# Antibody Fv design against an HTH merR-type domain-containing protein

Target, from unclassified Candidatus Omnitrophota: MATSSRLYGSIEAAKEIGISLRQLYHWVDSLRVVTPKRYPYGMRKFRRFTEKDILTLRKMKEIVDWGYTLTAAVNMLKEQQSTSDGTANHE

Starting Fv, with heavy and light chains each numbered sequentially: VH: EVQLVESGGGLVKPGGSLRLSCAASGFTFSRYPMNWVRQAPGKGLEWVGRILPKSFNYPTDYAAPVKGRFTISRDDSKNTLYLQMNSLKSEDTAVYYCTTRETYYRDGPLTEYWGQGTLVTVSS VL: QSVLTQPPSVSGAPGQRVTISCTGSSSNVIGGNSVYWYQQLPGTAPKLIIYGNSNRESGVPDRFSASKSGPSASLAITGLQAEDEADYYCQSATDTGGAPIVFGTGTKVTVL

Predicted structure:
């Protein structure tokens, strides 16, 4: 059937990326690789990750597996994102 | 089967230049970073530099002793990595290896490939 | 300037255990970065044996193990065998100036 954009919980996201849940929280909360919406519910926080968030985090994992530091990997992702959105500067 | 084959090594005088090549096959060359690592005779491993793939628009990084003298480039259409070495010094005498790390976005084997190396001798 | 220091040599009799330390000089650093270990048999290119601090590469016997604690990493070889005689290098990344790769000084393992 037609599918809408899927949202992932934290356990599901960690599995899709191939990292531990602890690594996911570090990458999101400390390194701010992506900023998923958070929904407090009682004493817990629930994160929802978009498909774009998952793809960004997968790229982060690939760069880290290449042997880059976490700091370098974050910077490389930010540079790649800022260059991919160029538009109105012709001529 | 993955292969990395370095070539272009030889004897050169101090101040001279040399260009090394690394021919790659058996994997999607254009997707991965490529590194040069050298080893002076009887000594340890020393990282020389790295070039990232097309998806990052080919940035390079160099170890301090070679920065400004060595240039890494790649030709993805030929699956070939290059190292241009200028202003060579006796300290650059080493076996030069090309290497890459094949990685996956899901849990799978991490595989690292090395060439056999090519010897560069810088001597008067 | 970034240095990962290893003992120049270690030795053991067949069947014994040897360990190889790898210690960062300061901000260059084992602490926050993944550590890799390489075996280089005489006359050959280096071979990756440990990735991501403690994961064995495919085909590496389980008598090879590695760990990391603070500024130091360690490779252990138990049940030492003649074919383990080789040079061993640790490798990590550095945060300094974005320089991505540092190898250790290397350790020769001798089987007595």
């Amino acid at each position: 059937m037609a599918t809408s954009s899927r949202l992932y919980g934290s356990i599901e996201a960690a599995k899709e990326i191939g990292i531990s849940l602890r690594q996911l929280y570090h990458w999101v909360d400390s390194l701010r690789v992506v900023t998923p919406k958070r929904y407090p519910y009682g004493m817990r926080k629930f994160r929802r990750f978009t498909e774009k968030d998952i793809l960004t985090l997968r790229k982060m994992k690939e760069i880290v597996d290449w042997g880059y530091t976490l700091t370098a990997a974050v910077n490389m992702l930010k540079e790649q994102q800022s260059t991919s959105d160029g538009t109105a500067n012709h001529e | 089967e993955v292969q990395l084959v370095e070539s272009g090594g030889g004897l050169v005088k101090p101040g001279g230049s040399l260009r090394l090549s690394c021919a790659a096959s058996g994997f999607t060359f254009s997707r991965y970073p490529m590194n040069w690592v050298r080893q002076a005779p009887g000594k340890g491993l020393e990282w020389v530099g790295r070039i990232l793939p097309k998806s990052f628009n080919y940035p390079t990084d160099y170890a301090a002793p070679v920065k400004g003298r060595f240039t890494i480039s790649r030709d993805d259409s030929k699956n070939t990595l290059y190292l241009q070495m200028n202003s060579l010094k006796s300290e650059d005498t080493a076996v030069y290896y090309c290497t890459t790390r094949e990685t996956y976005y899901r849990d799978g084997p991490l595989t690292e490939y090395w060439g056999q190396g090519t010897l560069v001798t810088v001597s008067s | 300037q970034s240095v990962l220091t290893q003992p120049p040599s270690v030795s053991g009799a067949p069947g014994q255990r040897v360990t190889i330390s790898c210690t960062g000089s300061s901000s260059n650093v084992i602490g926050g970065n993944s550590v890799y270990w390489y075996q280089q048999l005489p006359g050959t290119a280096p071979k990756l044996i440990i990735y991501g601090n403690s994961n064995r590469e495919s085909g590496v016997p389980d008598r090879f193990s590695a760990s990391k604690s603070g500024p130091s990493a360690s490779l252990a070889i138990t049940g030492l065998q003649a074919e383990d005689e080789a040079d061993y290098y640790c490798q990590s990344a550095t945060d300094t100036g974005g320089a991505p790769i540092v190898f250790g000084t290397g350790t020769k393992v001798t089987v007595l």

All complexes described here are computer models, and the binding outcomes are predicted from them rather than measured.

Trial 1. In terms of predicted binding, heavy Phe56Tyr and Tyr105Phe with light Tyr36Ser and Pro100Glu bring neither gain nor loss. Heavy Tyr56 keeps its contacts with target Ile63, Trp66 and Gln80, adds Met76 and hydrogen-bonds to Glu62. However, heavy 105 leaves target Arg58, light 36 leaves Gly67 and light 100 leaves Tyr68. These changes may cancel out, and the starting design remains the parent sequence.

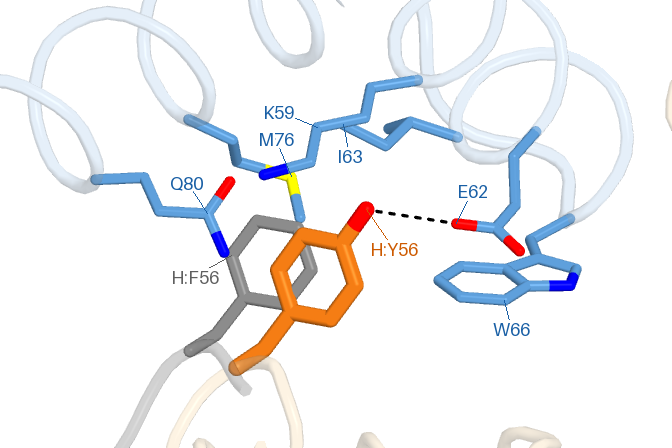
Heavy Phe56Tyr near target Glu62, Ile63 and Trp66, with the old side chain gray, the new one orange and target residues blue. Throughout, dashed lines are the polar contacts of just the one model drawn; the description keeps to bonds found in a majority of the models.

Trial 2. Under heavy Pro33Tyr and Arg106Tyr, predicted binding is far worse, and no reliable pose emerges. In the parent sequence, heavy Pro33 rests against target Trp66 and heavy Arg106 forms a salt bridge with target Glu16. Tyrosine may be too bulky for the first site and lacks the charge for the second. Both are discarded.

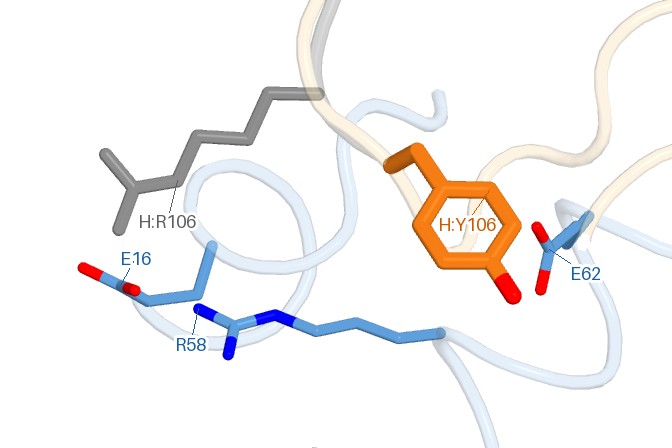
Heavy Arg106Tyr laid onto the parent pose, near target Glu16, Arg58 and Glu62.

Trial 3. With heavy Asp107Ser and light Gly32Asp, Thr94Ile and Pro100Ser, the parent sequence is predicted to be outperformed. Light Gly32 had no lasting contact, whereas Asp32 hydrogen-bonds to target His26 and touches Leu70, and neighboring light Asn33 gains a bond to the Leu70 backbone. Heavy Ser107 removes a negative charge near target Glu16, which may also help. Light Ile94 and Ser100 only graze the target. All four are carried forward.

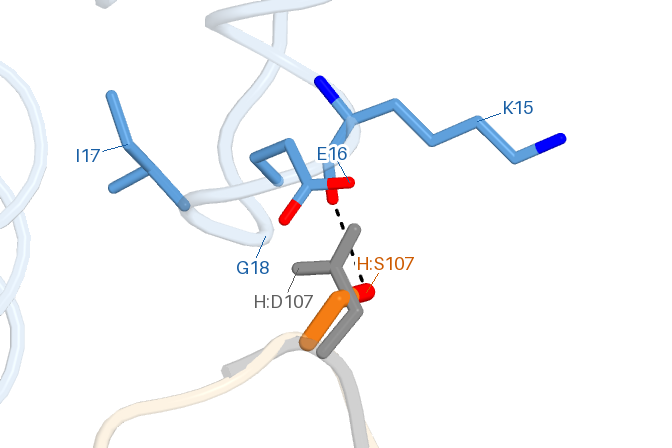
Heavy Asp107Ser near target Lys15, Glu16 and Gly18, with the old binder laid onto the new pose.

Trial 4. In this binder, heavy Arg50Val and Arg106Glu with light Ser34Trp reduce predicted binding. Heavy Val50 still touches target Tyr68 but cannot keep the arginine's hydrogen bond, and heavy Glu106 loses the salt bridge to target Glu16. Light Trp34 reaches target Asp65 and the pose shifts, apparently without making up for these losses. The parent sequence stands.

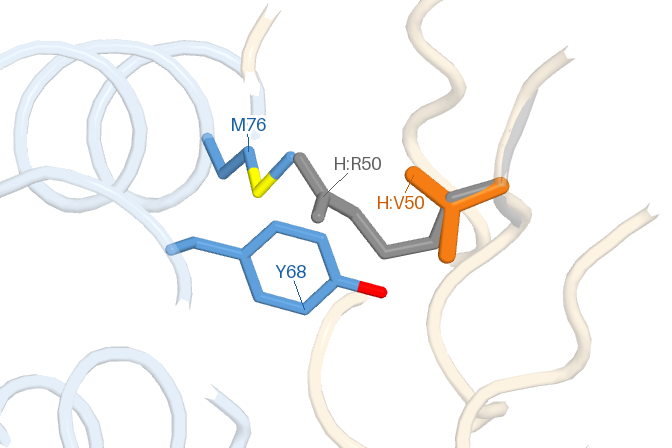
Heavy Arg50Val near target Tyr68 and Met76, with the old binder laid onto the new pose.

Trial 5. Should heavy Tyr105Phe and light Asp32Phe, Asp95Lys and Ser100Leu be adopted, the target is expected to be held far more weakly. The model finds no dependable pose. Light Asp32 and Asp95 had hydrogen-bonded to target His26 and Thr69, respectively, and neither replacement can accept such a bond. That is a plausible cause, and the set is dropped.

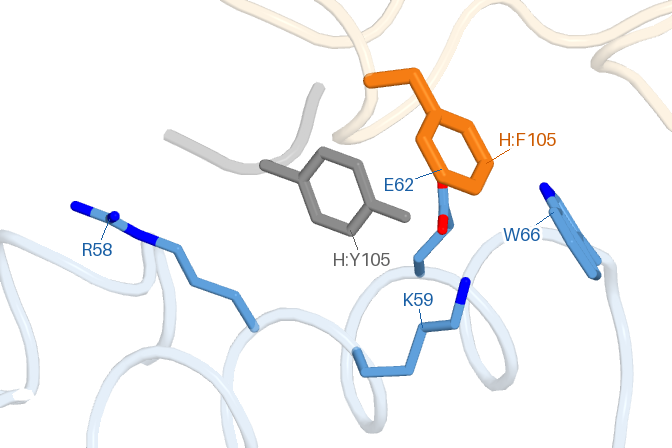
Heavy Tyr105Phe laid onto the parent pose, near target Arg58 and Glu62.

Trial 6. As far as predicted binding goes, heavy Arg101Phe with light Ser34Asn, Tyr36Arg and Ser100Glu is highly detrimental, leaving the pose uncertain. In the parent sequence, heavy Arg101 hydrogen-bonds to the backbone of target Asp65, and light Tyr36 bonds to the same residue. Phenylalanine has no side-chain donor, and arginine differs from tyrosine in shape and charge, so both links may be disrupted. None is kept.

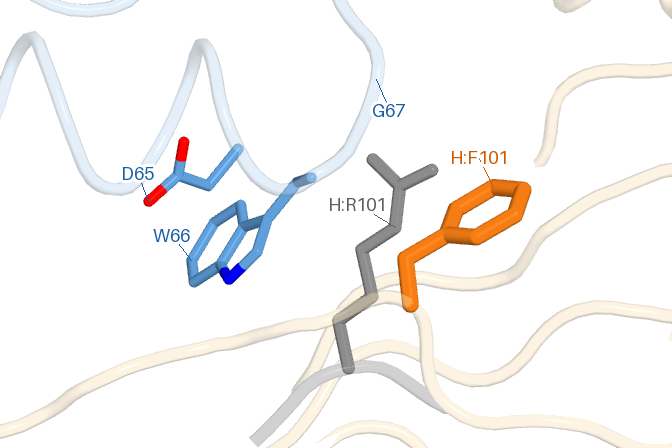
Heavy Arg101Phe laid onto the parent pose, near target Asp65, Trp66 and Gly67.

Trial 7. Heavy Phe56Arg with light Ala99Phe is a large predicted step backward from the parent sequence, again without a trustworthy pose. Heavy Phe56 had nestled against target Trp66, Met76 and Gln80, a largely nonpolar patch that probably suits a charged side chain poorly. A ring replacing light Ala99 might also crowd target Tyr68. Both are rejected.

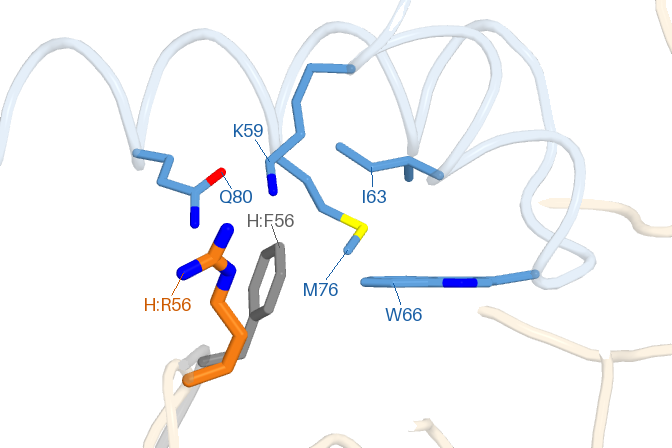
Heavy Phe56Arg laid onto the parent pose, near target Ile63, Trp66, Met76 and Gln80.

Trial 8. Under heavy Phe56Tyr and light Ser34Lys, predicted binding is better. Heavy Tyr56 preserves the ring's packing, extends it to target Ile63 and hydrogen-bonds to Glu62, although heavy Arg31 loses its salt bridge to that glutamate. Light Lys34 settles against target Val64, which serine only brushed. Either could account for the gain, and both enter the parent sequence.

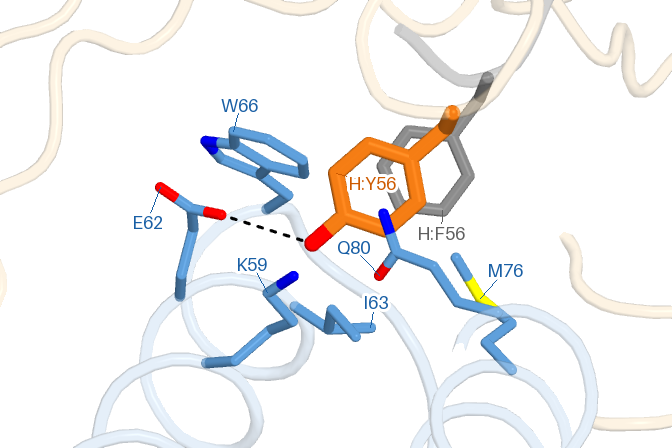
Heavy Phe56Tyr near target Glu62, Ile63, Trp66 and Met76.

Trial 9. If heavy Tyr56Arg, Thr103Val and Tyr105Met go ahead, the parent sequence is predicted to remain much the better binder. Heavy Arg56 only skims the patch that tyrosine filled and loses the bond to target Glu62. Heavy Val103 keeps its packing but lacks the hydroxyl that bonded to target Trp66, while heavy Met105 still meets target Arg58. Losing the ring at 56 is a likely contributor, and the set is discarded.

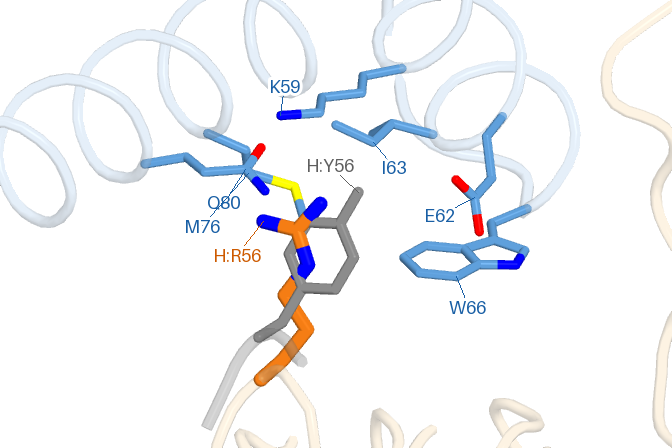
Heavy Tyr56Arg near target Glu62, Ile63, Trp66 and Gln80.

Trial 10. In this binder, heavy Glu102Lys and Tyr105Phe with light Lys34Asn boost predicted binding. Heavy Phe105 stays against target Arg58 and adds His90. Heavy 102 has no stable contact before or after, light Asn34 loosens its touch on target Val64, and heavy Thr103 leaves target Trp66. The contacts do not readily explain the gain. All three are carried forward.

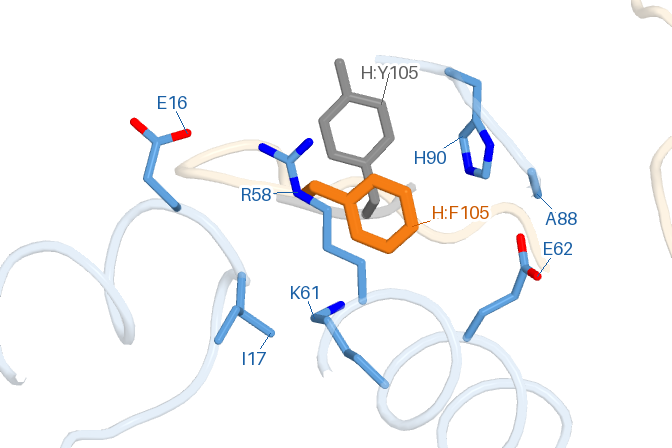
Heavy Tyr105Phe near target Arg58, Lys61 and His90.

Trial 11. Should light Gly31Glu, Asp95Leu and Ala99Asn be adopted, the target is expected to be held much more weakly. Light Leu95 gives up both the hydrogen bond and the packing with target Thr69, and light Asp32 and Asn33 lose their bonds to target His26 and Leu70. Light Glu31 stays clear of the target, and light Asn99 keeps contact with target Tyr68. The lost polar links probably explain the decline, and the parent sequence is retained.

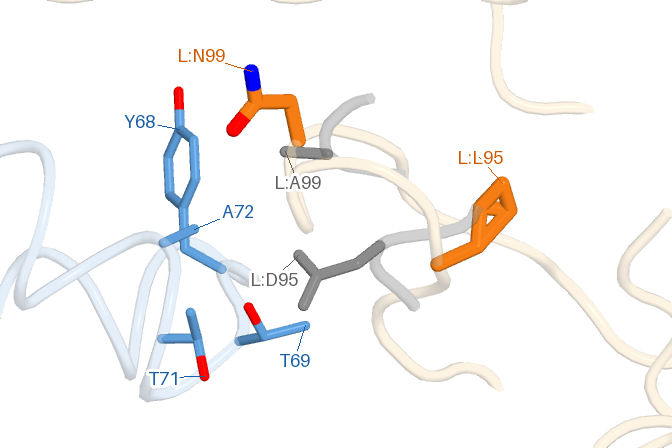
Light Asp95Leu and Ala99Asn near target Tyr68, Thr69 and Ala72.

Trial 12. As far as predicted binding goes, heavy Arg31Lys and Pro109Lys with light Asn55Lys and Ala99Asn are beneficial. Heavy Lys31 grazes target Trp66, light Lys55 grazes target Gly18, and heavy Lys109 makes no lasting contact. Light Asn99 lies against target Tyr68 as alanine did, and its presence here suggests it was not the main problem in trial 11. The contacts offer no clear reason for the improvement. All four join the parent sequence.

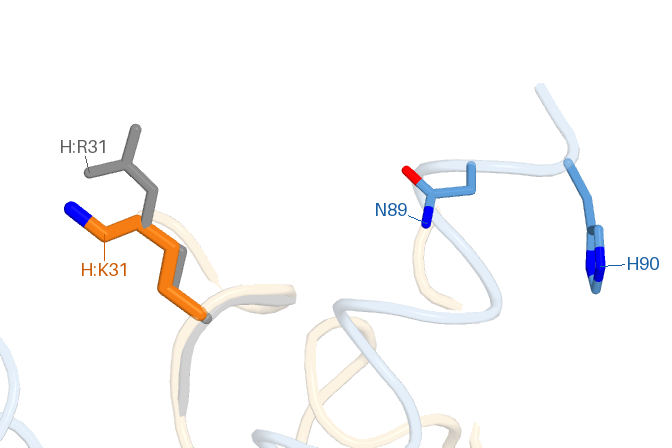
Heavy Arg31Lys near target Asn89 and His90.

Trial 13. In terms of predicted binding, heavy Phe105Trp and Arg106Val with light Asn99Tyr are a major step backward. Heavy Val106 loses the salt bridge to target Glu16 and the backbone bond to Ile17. Heavy Trp105 keeps target Arg58 but leaves Lys61, as does the backbone of heavy Tyr104. Light Tyr99 adds target Ala72, which apparently cannot offset the loosening of heavy CDR3. None is kept.

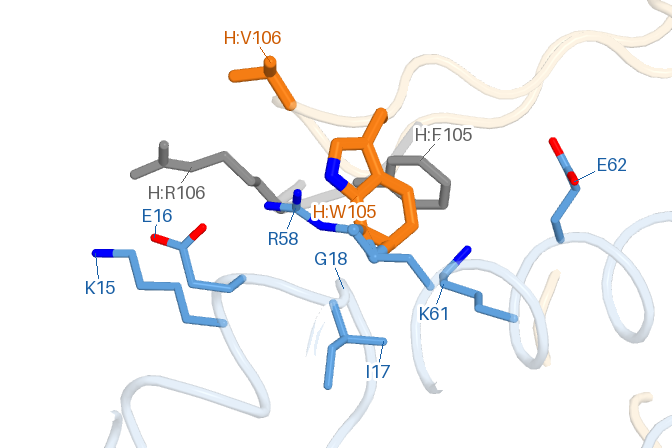
Heavy Phe105Trp and Arg106Val near target Glu16, Ile17, Arg58 and Lys61.

Trial 14. Under heavy Tyr56Gly and Arg106Glu with light Ile94Val and Asp95Glu, predicted binding is far worse. Heavy Gly56 has no side chain to cover the patch around target Trp66. Heavy Glu106 forms a salt bridge with target Arg58 but abandons Glu16 and Ile17. Light Val94 changes little, while light Glu95 loses the bond to target Thr69 despite keeping the charge, suggesting that length matters there. The set is dropped.

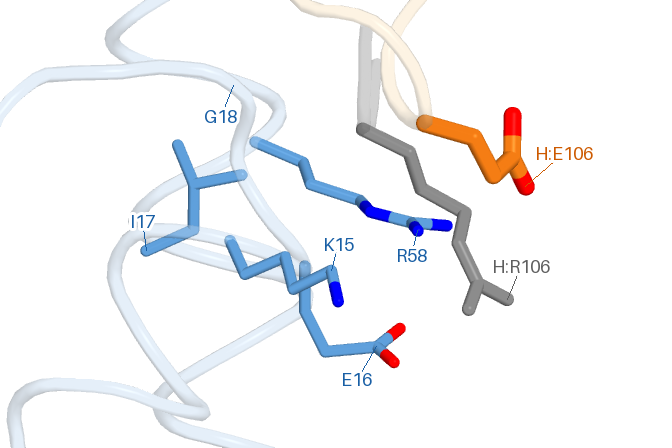
Heavy Arg106Glu near target Glu16, Ile17 and Arg58.

Trial 15. If heavy Pro33Ile and light Asp95Leu go ahead, the parent sequence is predicted to stay the better binder. Light Leu95 again loses target Thr69, and heavy Ile33 only brushes target Trp66. The pose shifts, and Trp66 trades heavy Leu52, Pro53 and Tyr56 for heavy Asn35 and Arg50, presumably a poorer fit. Both substitutions are rejected.

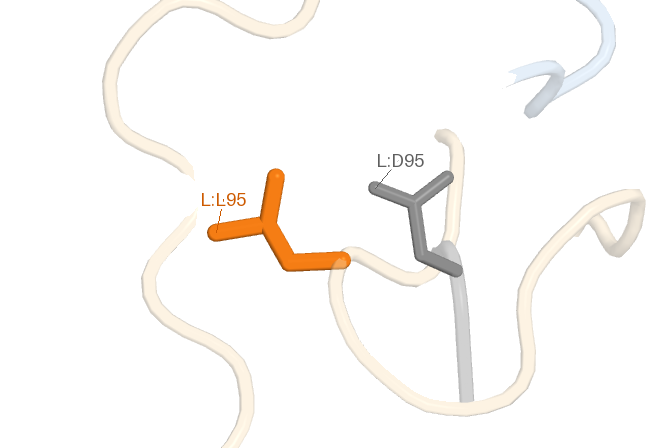
Light Asp95Leu, with the old binder laid onto the new pose and no target residue close enough to draw.

The best design combines the substitutions from trials 3, 8, 10 and 12. It has a confidently modelled interface and is predicted to bind far better than the starting Fv.

Final sequence: VH: EVQLVESGGGLVKPGGSLRLSCAASGFTFSKYPMNWVRQAPGKGLEWVGRILPKSYNYPTDYAAPVKGRFTISRDDSKNTLYLQMNSLKSEDTAVYYCTTRKTYFRSGKLTEYWGQGTLVTVSS VL: QSVLTQPPSVSGAPGQRVTISCTGSSSNVIGDNNVYWYQQLPGTAPKLIIYGNSKRESGVPDRFSASKSGPSASLAITGLQAEDEADYYCQSAIDTGGNSIVFGTGTKVTVL

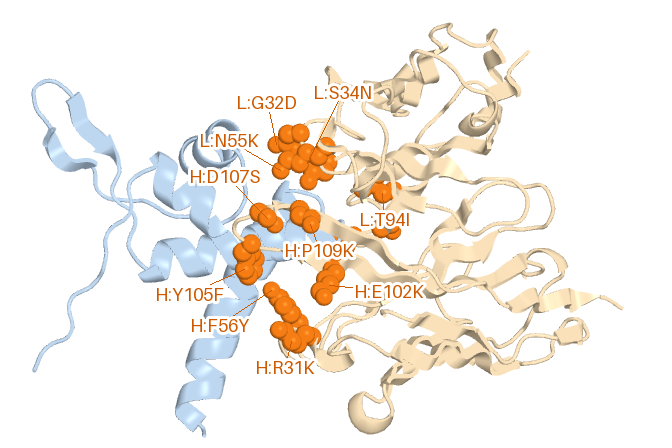
The final complex, with the target pale blue, the binder pale orange and side chains that differ from the start as orange spheres.

Every trial changes several residues, so preferences at single positions are inferences. The predictions favor enclosing target Trp66 with heavy Pro33, Leu52, Pro53 and an aromatic ring at heavy 56, where tyrosine also covers target Ile63, Met76 and Gln80. Next to this patch, target Tyr68 takes hydrogen bonds from heavy Arg50 and Asp61 and packs against light Ala93 and a modestly sized residue at light 99.

Around that center, the models favor specific polar partners: light Asp95 for target Thr69, light Asp32 for His26, light Asn33 for the Leu70 backbone and heavy Arg101 for the Asp65 backbone. Heavy CDR3 also supplies Phe105 against target Arg58 and Lys61, and a long, positive Arg106 for Glu16.

The substitutions to avoid appear only in variants with weaker predicted binding: arginine or glycine at heavy 56, bulkier residues at heavy 33, aromatic rings at light 99, and any tested replacement of heavy Arg106 or light Asp95, even the conservative change from aspartate to glutamate.